The target was a DUF4402 domain-containing protein from Novosphingobium, possibly a single domain of it.

Target sequence: MFPAPRFLLGMAALASAMAAGSGTAFAAPSSSTMGGAAQADILRPLAIVPVDPLSFGQIVRPTAAGTVVLAPSGTITTTGGVLTSTAIAQTTPRGPGTFLVVGEAARAFSIDLPTVVILRQGTRNMRLSALRSNWTSGAVFGPTRVFSLSVGATLNVGANQTTGTYSGTYAVTVTYQ

Starting minibinder, 63 residues: EEREIEEYEYEIEYDSGRNRPLPKRARVTFDDDDEREEMVFDIQRDGNRVRVRYRIRRERRRR

The predicted pose of the binder on its target:
Amino acid sequence: MFPAPRFLLGMAALASAMAAGSGTAFAAPSSSTMGGAAQADILRPLAIVPVDPLSFGQIVRPTAAGTVVLAPSGTITTTGGVLTSTAIAQTTPRGPGTFLVVGEAARAFSIDLPTVVILRQGTRNMRLSALRSNWTSGAVFGPTRVFSLSVGATLNVGANQTTGTYSGTYAVTVTYQ
Amino acid sequence: EEREIEEYEYEIEYDSGRNRPLPKRARVTFDDDDEREEMVFDIQRDGNRVRVRYRIRRERRRR
């Protein structure tokens, strides 16, 4: 029977807690406080002014499906059944969607575009895909505070697409970085 | 009372590949207790070219 070791451990534990604490635990306060710094920067709101709509112009109805690719530069290329359908003289303007984006000089920004847009004529539709712009990663607003944004896309045209005017809207989102 | 007025004028010009006139005017305004800023955009099409003239007027109120 060894109750003395438990007593010794109990006494040593109490004394060891006092001595093992070495007073430094007792000098360690029950709380600690540090002042943190806070900061906030207030920027002028971003603004977007639309200029020209994104327009694919006039397309002759194809007998086979295809695409019209309109680059942000305004360059047109076609695939599939629409190869010759865009060679006609245009009586309506076509070109990239254009915007004036306004922000704080020297601030970085990003542009977000939807991945798909639906153009509609009643119950009929065509899809825009591969929306893209002349914005590149790392872009900043210059001293004039205005960035000229151009938006292109790929129009998907069905075989024997029903004639008429197809229209829709797409969101352009600008965010400070 | 003293007001500080700054005014800047800029022009952007580019080819759009379009030949229809599209004059457009847009205004962007920021206004608070100490500062008013107004940007006025004049957007005109001259043939296939788009010309954007814009003016920034900034008025800062002091004392």
């Amino acid at each position: 029977m060894f109750p003395a070791p438990r007593f010794l451990l109990g006494m040593a534990a109490l004394a060891s807690a006092m001595a093992a604490g070495s007073g430094t635990a007792f000098a360690a306060p029950s709380s600690s406080t540090m002042g943190g710094a806070a900061q906030a920067d207030i920027l002028r709101p971003l603004a977007i002014v639309p200029v020209d709509p994104l327009s694919f112009g006039q397309i002759v109805r194809p007998t086979a499906a295809g695409t019209v690719v309109l680059a942000p530069s305004g360059t047109i290329t076609t695939t599939g059944g629409v190869l010759t359908s865009t060679a006609i003289a245009q009586t309506t303007p076509r070109g990239p969607g254009t915007f004036l984006v306004v922000g704080e000089a020297a601030r970085a920004f990003s542009i977000d575009l939807p991945t798909v847009v639906i153009l509609r004529q009643g119950t009929r539709n065509m899809r825009l895909s591969a929306l893209r712009s002349n914005w590149t990663s790392g872009a900043v607003f210059g001293p004039t505070r205005v960035f000229s944004l151009s938006v292109g896309a790929t129009l998907n045209v069905g075989a024997n697409q029903t004639t008429g005017t197809y229209s829709g809207t797409y969101a352009v989102t600008v965010t400070y970085q | 009372e003293e007001r500080e007025i700054e005014e800047y004028e800029y022009e952007i010009e580019y080819d759009s590949g379009r030949n229809r006139p599209l004059p457009k005017r847009a205004r962007v305004t920021f206004d608070d207790d100490d500062e008013r800023e107004e940007m006025v955009f004049d957007i005109q099409r001259d043939g296939n070219r788009v010309r954007v003239r814009y003016r920034i007027r900034r008025e800062r109120r002091r004392r």

The site on the target was a largely hydrophobic strand surface that included A47, V49, V51, L100, V102 and V146. The basic R44 and R145 lay on one flank, and D52, P53 and the loop from P93 to P96 on another. The binder met it with four strands and a loop. All structures and binding effects described here came from computation, not measurement.

## Step 1

Y10N, F41Y and R45K together scored below the starting design and were dropped. Binder F41 had sat among target V49, L100, V102 and V146, binder Y10 against target T144, and binder R45 in a salt bridge with target D52. The variant could not be placed reliably. Burying a hydroxyl among hydrophobic side chains may have been costly, but that edit was not isolated.

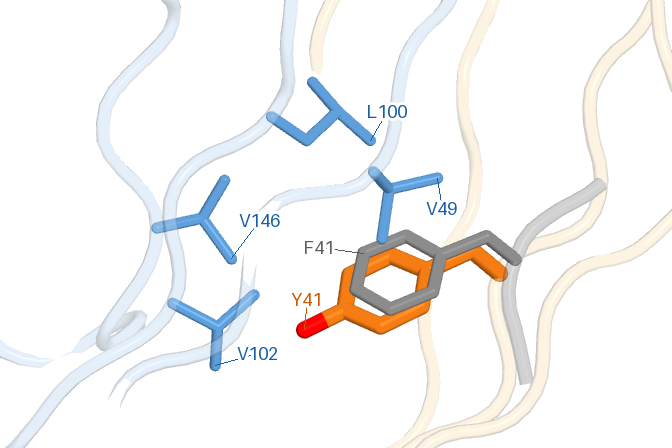
F41Y with target V49, L100, V102 and V146, showing the old side chain in gray, the new in orange and the target's residues in blue. The close-ups each come from a single predicted structure, whose polar contacts are dashed; the text goes by what most predictions agree on, which may be fewer bonds.

## Step 2

Y10Q, Y14F and R18N left binding about as likely, by the model, and were not kept. Binder N18 still touched target P93 and R94 but lacked the arginine's backbone hydrogen bonds and salt bridge to target D52. Binder F14 traded a hydrogen bond to target T98 for packing against T98, L100 and S148, perhaps compensating. Binder Q10 stayed against target T144.

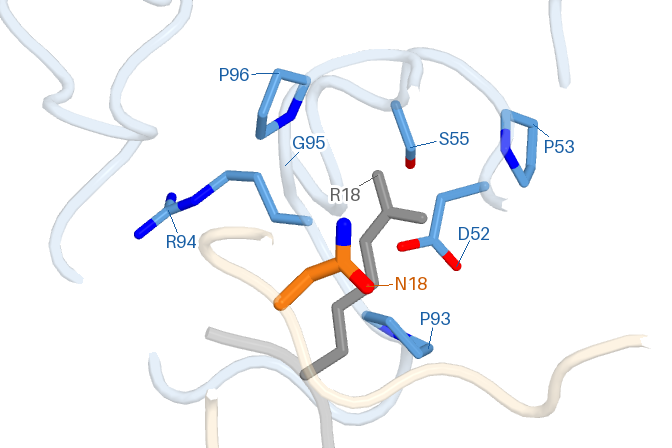
R18N with target D52, P53, S55 and P93 to P96.

## Step 3

E38T scored level with the starting design and was set aside. Neither side chain made lasting contact with the target, consistent with this charge mattering little.

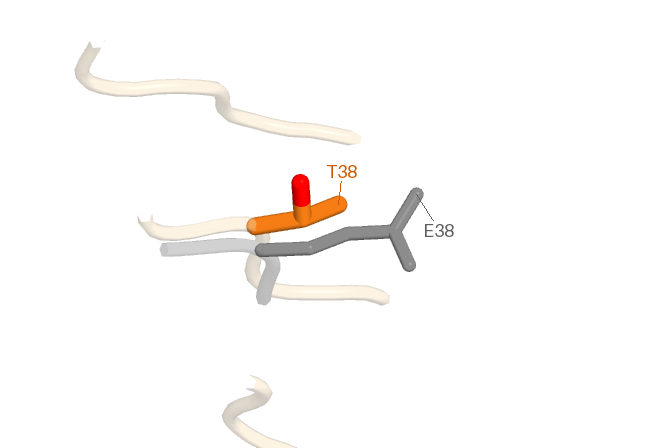
E38T, with no target residue near enough to draw.

## Step 4

R18Y, P23S and T29Y made the binder far more likely to bind, by the model, and this became the working design. Binder Y18 gave up the salt bridge but laid its ring against target D52, P53, S55 and P93 to G95, keeping a hydrogen bond to the P53 backbone. Aromatic rings suit proline-rich surfaces, which offered a plausible reason. Binder positions 23 and 29 had no persistent contacts, though they could have contributed through the fold.

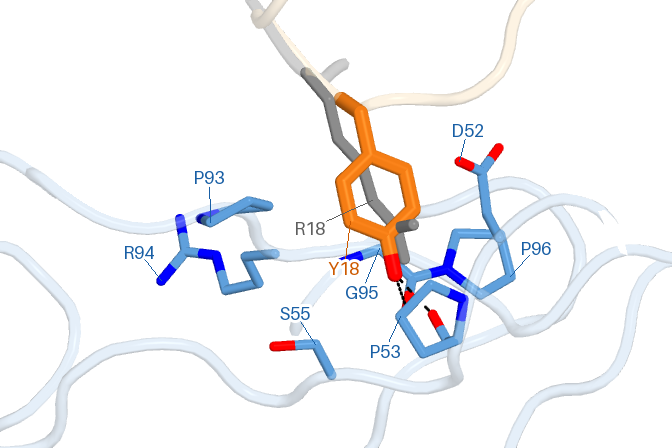
R18Y with target D52, P53, S55 and P93 to P96.

## Step 5

With V28A, F30M and V50R, the variant scored far below the working design. The smaller binder A28 no longer reached target A47, and binder M30 kept target R44 but lost P45. Binder R50 gained a salt bridge to target D52 and a hydrogen bond to T98. These polar gains apparently did not repay the lost hydrophobic packing, or the arginine carried its own cost.

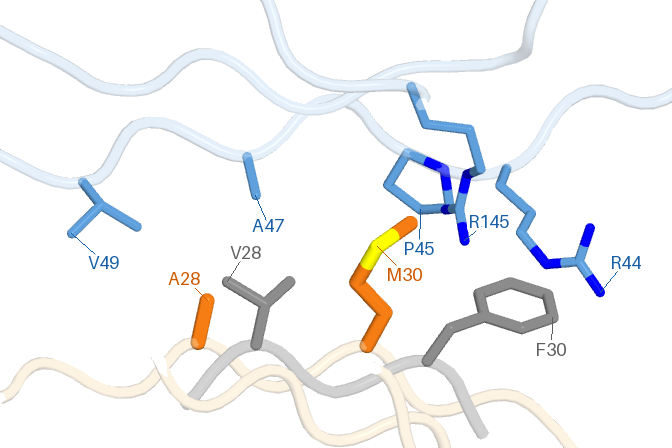
F30M and V28A with target R44, P45, A47, V49 and R145.

## Step 6

K24E scored above the working design and was carried forward. The lysine's hydrogen bond to the target P50 backbone disappeared, and the glutamate found no stable partner. Elsewhere, binder I12 met target V146, binder Y18 reached target P96, and binder R20 hydrogen-bonded to the target V51 backbone, while binder A26 eased off target V49. The benefit therefore seemed indirect, perhaps a small change in how the binder sat.

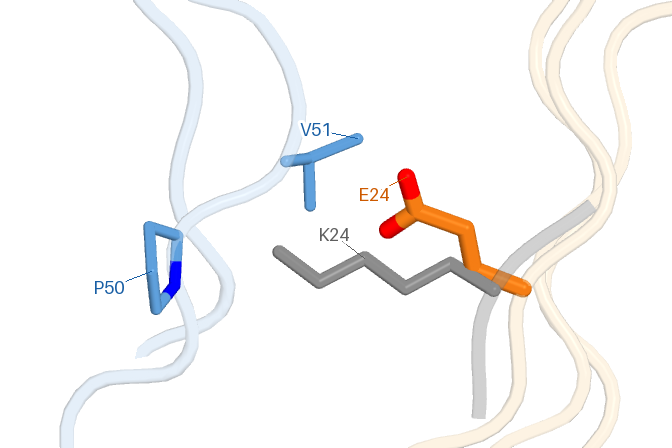
K24E with target P50 and V51.

## Step 7

V40T made binding less likely, by the model, and was dropped. Neither residue engaged the target, so the contacts did not explain the result.

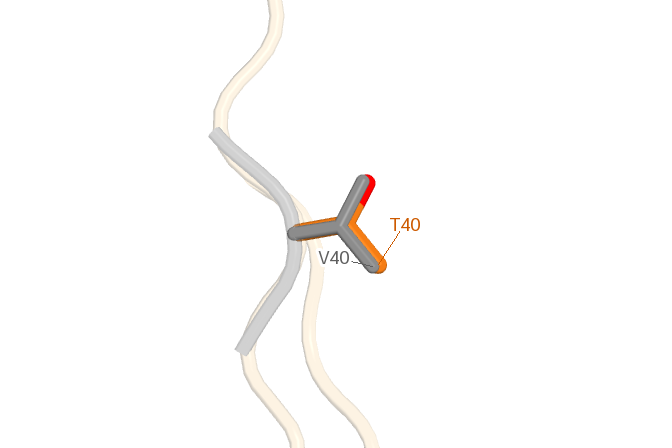
V40T, with no target residue near enough to draw.

## Step 8

The combination of N19W, E37D and V50R scored far below the working design, and its placement on the target was uncertain. Binder E37 had formed salt bridges with target R44 and R145. Binder N19 had only grazed target P93 and R94, as binder V50 had target D52. Either the shorter acid or the added bulk could have been responsible.

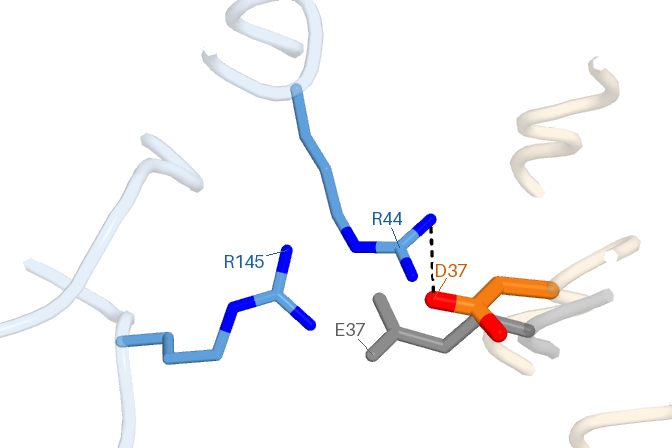
E37D with target R44 and R145.

## Step 9

Y18F was less likely to bind, by the model, so the tyrosine stayed. The phenyl ring still lay against target D52, P53 and P93, but the hydrogen bond to the P53 backbone was gone, as was contact with R94 and P96. Binder R20 and L22 also let go of target V51. Since only the hydroxyl was removed, it probably helped anchor the binder loop.

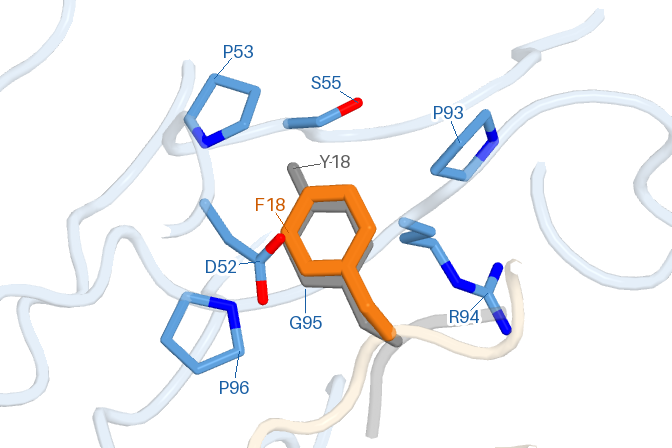
Y18F with target D52, P53, S55 and P93 to P96.

## Step 10

I12F, R20A and E38T scored about even with the working design and were not adopted. The larger binder F12 touched target S148 as well as V146. Binder A20 stayed against target P93 but lost the arginine's salt bridge to target D52 and hydrogen bond to the V51 backbone. Gains and losses may have cancelled, with binder position 38 still outside the interface.

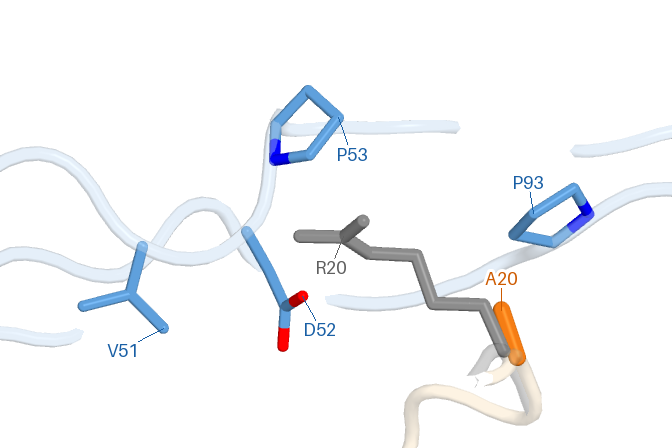
R20A with target V51, D52, P53 and P93.

## Step 11

I12F, D15E and R20A gave a variant more likely to bind, by the model, and all three entered the working design. As in step 10, binder F12 spanned target V146 and S148, and binder A20 rested on target P93. The two variants differed only at binder positions 15 and 38, both glutamate here. Neither held a lasting target contact, so the edited residues' contacts left the different outcomes unexplained.

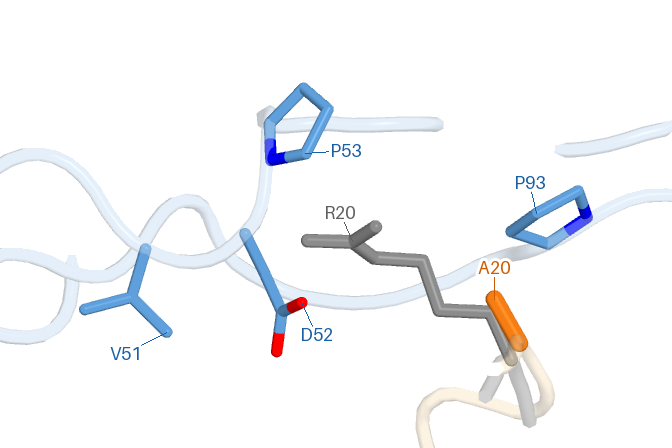
R20A with target V51, D52, P53 and P93.

## Step 12

A26L scored far below the working design. The leucine pressed against target V49, which the alanine had only brushed, but binder V28 lost its contact with target A47. The extra bulk probably propped this strand away from the target, so that one closer contact came at its neighbor's expense.

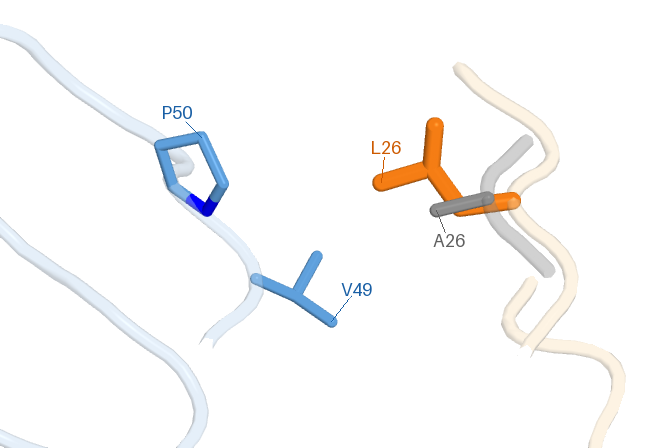
A26L with target V49 and P50.

## Step 13

On its own, E37D left the binder less likely to bind, by the model. The aspartate kept the salt bridges to target R44 and R145 but, being a methylene shorter, no longer lay along R44. This suggested that reach and packing mattered here as well as charge.

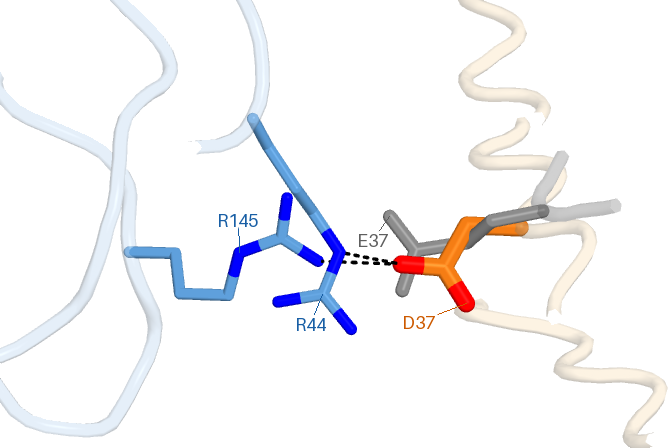
E37D with target R44 and R145.

## Step 14

A variant with F30W, E35Q and E37M scored below the working design. Binder W30 added contact with target V102 and a hydrogen bond to the target P45 backbone. Binder Q35 hydrogen-bonded to target R44, and binder M37 lay against target R44 and R145, but neither could form a salt bridge. Removing the acids beside these arginines may have outweighed the larger ring's contacts.

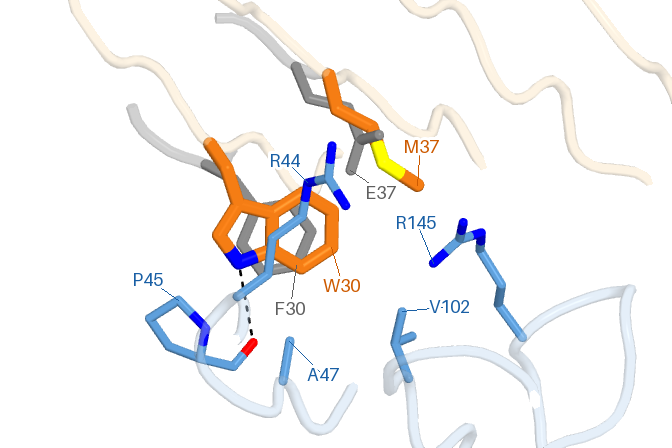
F30W and E37M with target R44, P45, A47, V102 and R145.

## Step 15

E37Y, R45K and Y54L made binding far less likely, by the model, and no dependable complex emerged. The edits removed the acid that paired with target R44 and R145 and altered the salt-bridge partner of target D52. They also removed the tyrosine that hydrogen-bonded to target T144 and covered V146. The loss could not be assigned to any one of them.

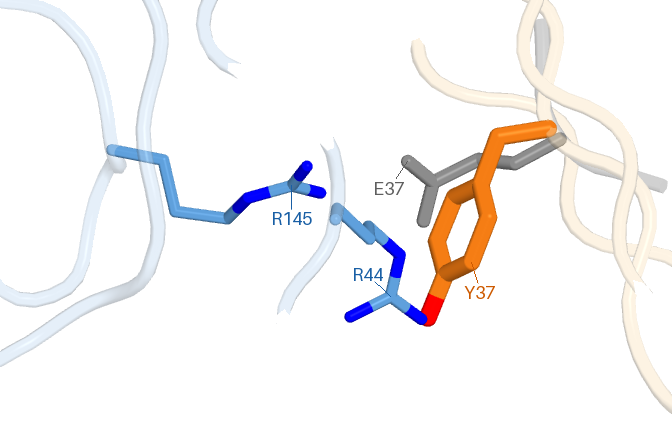
E37Y, laid onto the earlier design's pose, with target R44 and R145.

## Step 16

S23E, F30P and Y54M together scored far below the working design. Binder M54 still touched target T144 and V146, but without the tyrosine's hydrogen bonds. Binder P30 gained a backbone hydrogen bond to target R44 and lost target P45, and proline, which lacks an amide hydrogen, may also have disturbed its strand. Binder position 23 stayed clear of the interface.

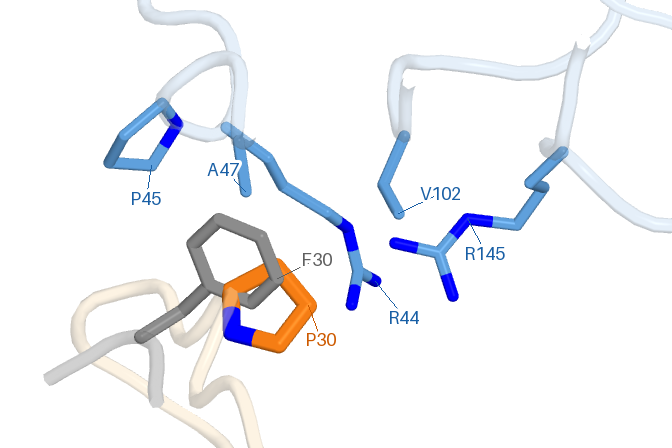
F30P with target R44, P45, A47, V102 and R145.

## Step 17

After Y18S, M39L and Y54D, the binder was far less likely to bind, by the model. Only glancing contacts remained from binder S18 to target P93 and R94, from binder L39 to target V102 and R145, and from binder D54 to target T144 and V146. Replacing both tyrosines with short polar residues likely cost too much packing and hydrogen bonding.

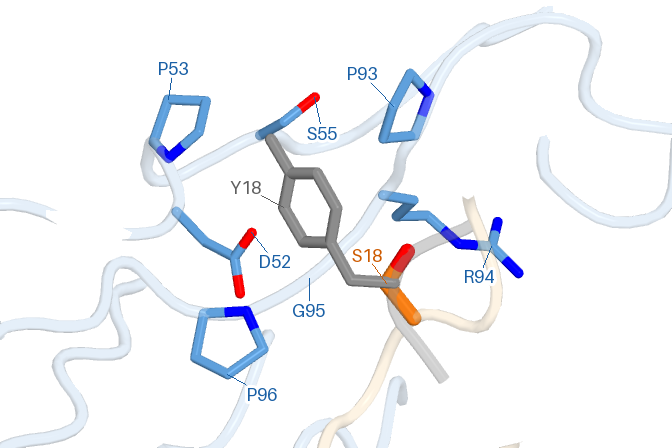
Y18S with target D52, P53, S55 and P93 to P96.

## Step 18

Y10L, Y18I and Y54T scored far below the working design. Binder L10 kept contact with target T144. Binder I18 still met target D52 and P93 to G95 but lost S55 and P53, including the backbone hydrogen bond, while binder T54 fell out of contact. Short branched side chains apparently could not match the reach of the tyrosines at binder positions 18 and 54.

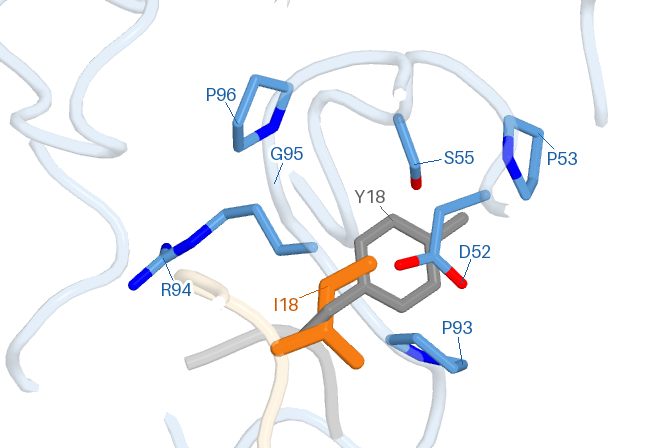
Y18I with target D52, P53, S55 and P93 to P96.

## The resulting design

The best design came from step 11 and carried I12F, D15E, R18Y, R20A, P23S, K24E and T29Y. It scored far above the start, and its interface was predicted with confidence.

Final sequence: EEREIEEYEYEFEYESGYNAPLSERARVYFDDDDEREEMVFDIQRDGNRVRVRYRIRRERRRR

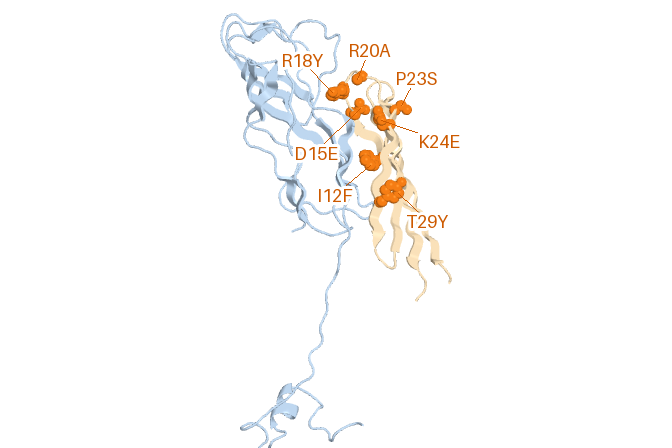
The whole final complex, with the target pale blue, the binder pale orange and the side chains that differ from the start as orange spheres.

The predictions favored a hydrophobic binder face over the target's strands, with binder F41 at its center and F12, L22, V28, F30, M39, I43 and V52 around it. Binder position 26, facing target V49, did much better as alanine than as leucine.

At the edges, they favored tyrosines that both packed and hydrogen-bonded: binder Y18 at target P53 and the P93 loop, and binder Y54 at target T144 and V146. A single edit supported the hydroxyl of Y18, whereas Y54 was replaced only alongside other edits, each time with a large predicted loss. The favored charge pairs were binder E35 with target R44, binder E37 with target R44 and R145, and binder R45 with target D52.

On the binder, the predictions argued most directly against bulk at 26, a shorter acid at 37, threonine at 40 and loss of the hydroxyl at 18. Combined edits more tentatively argued against neutral residues at 35 and 37, proline at 30, tyrosine at 41, lysine at 45 and arginine at 50.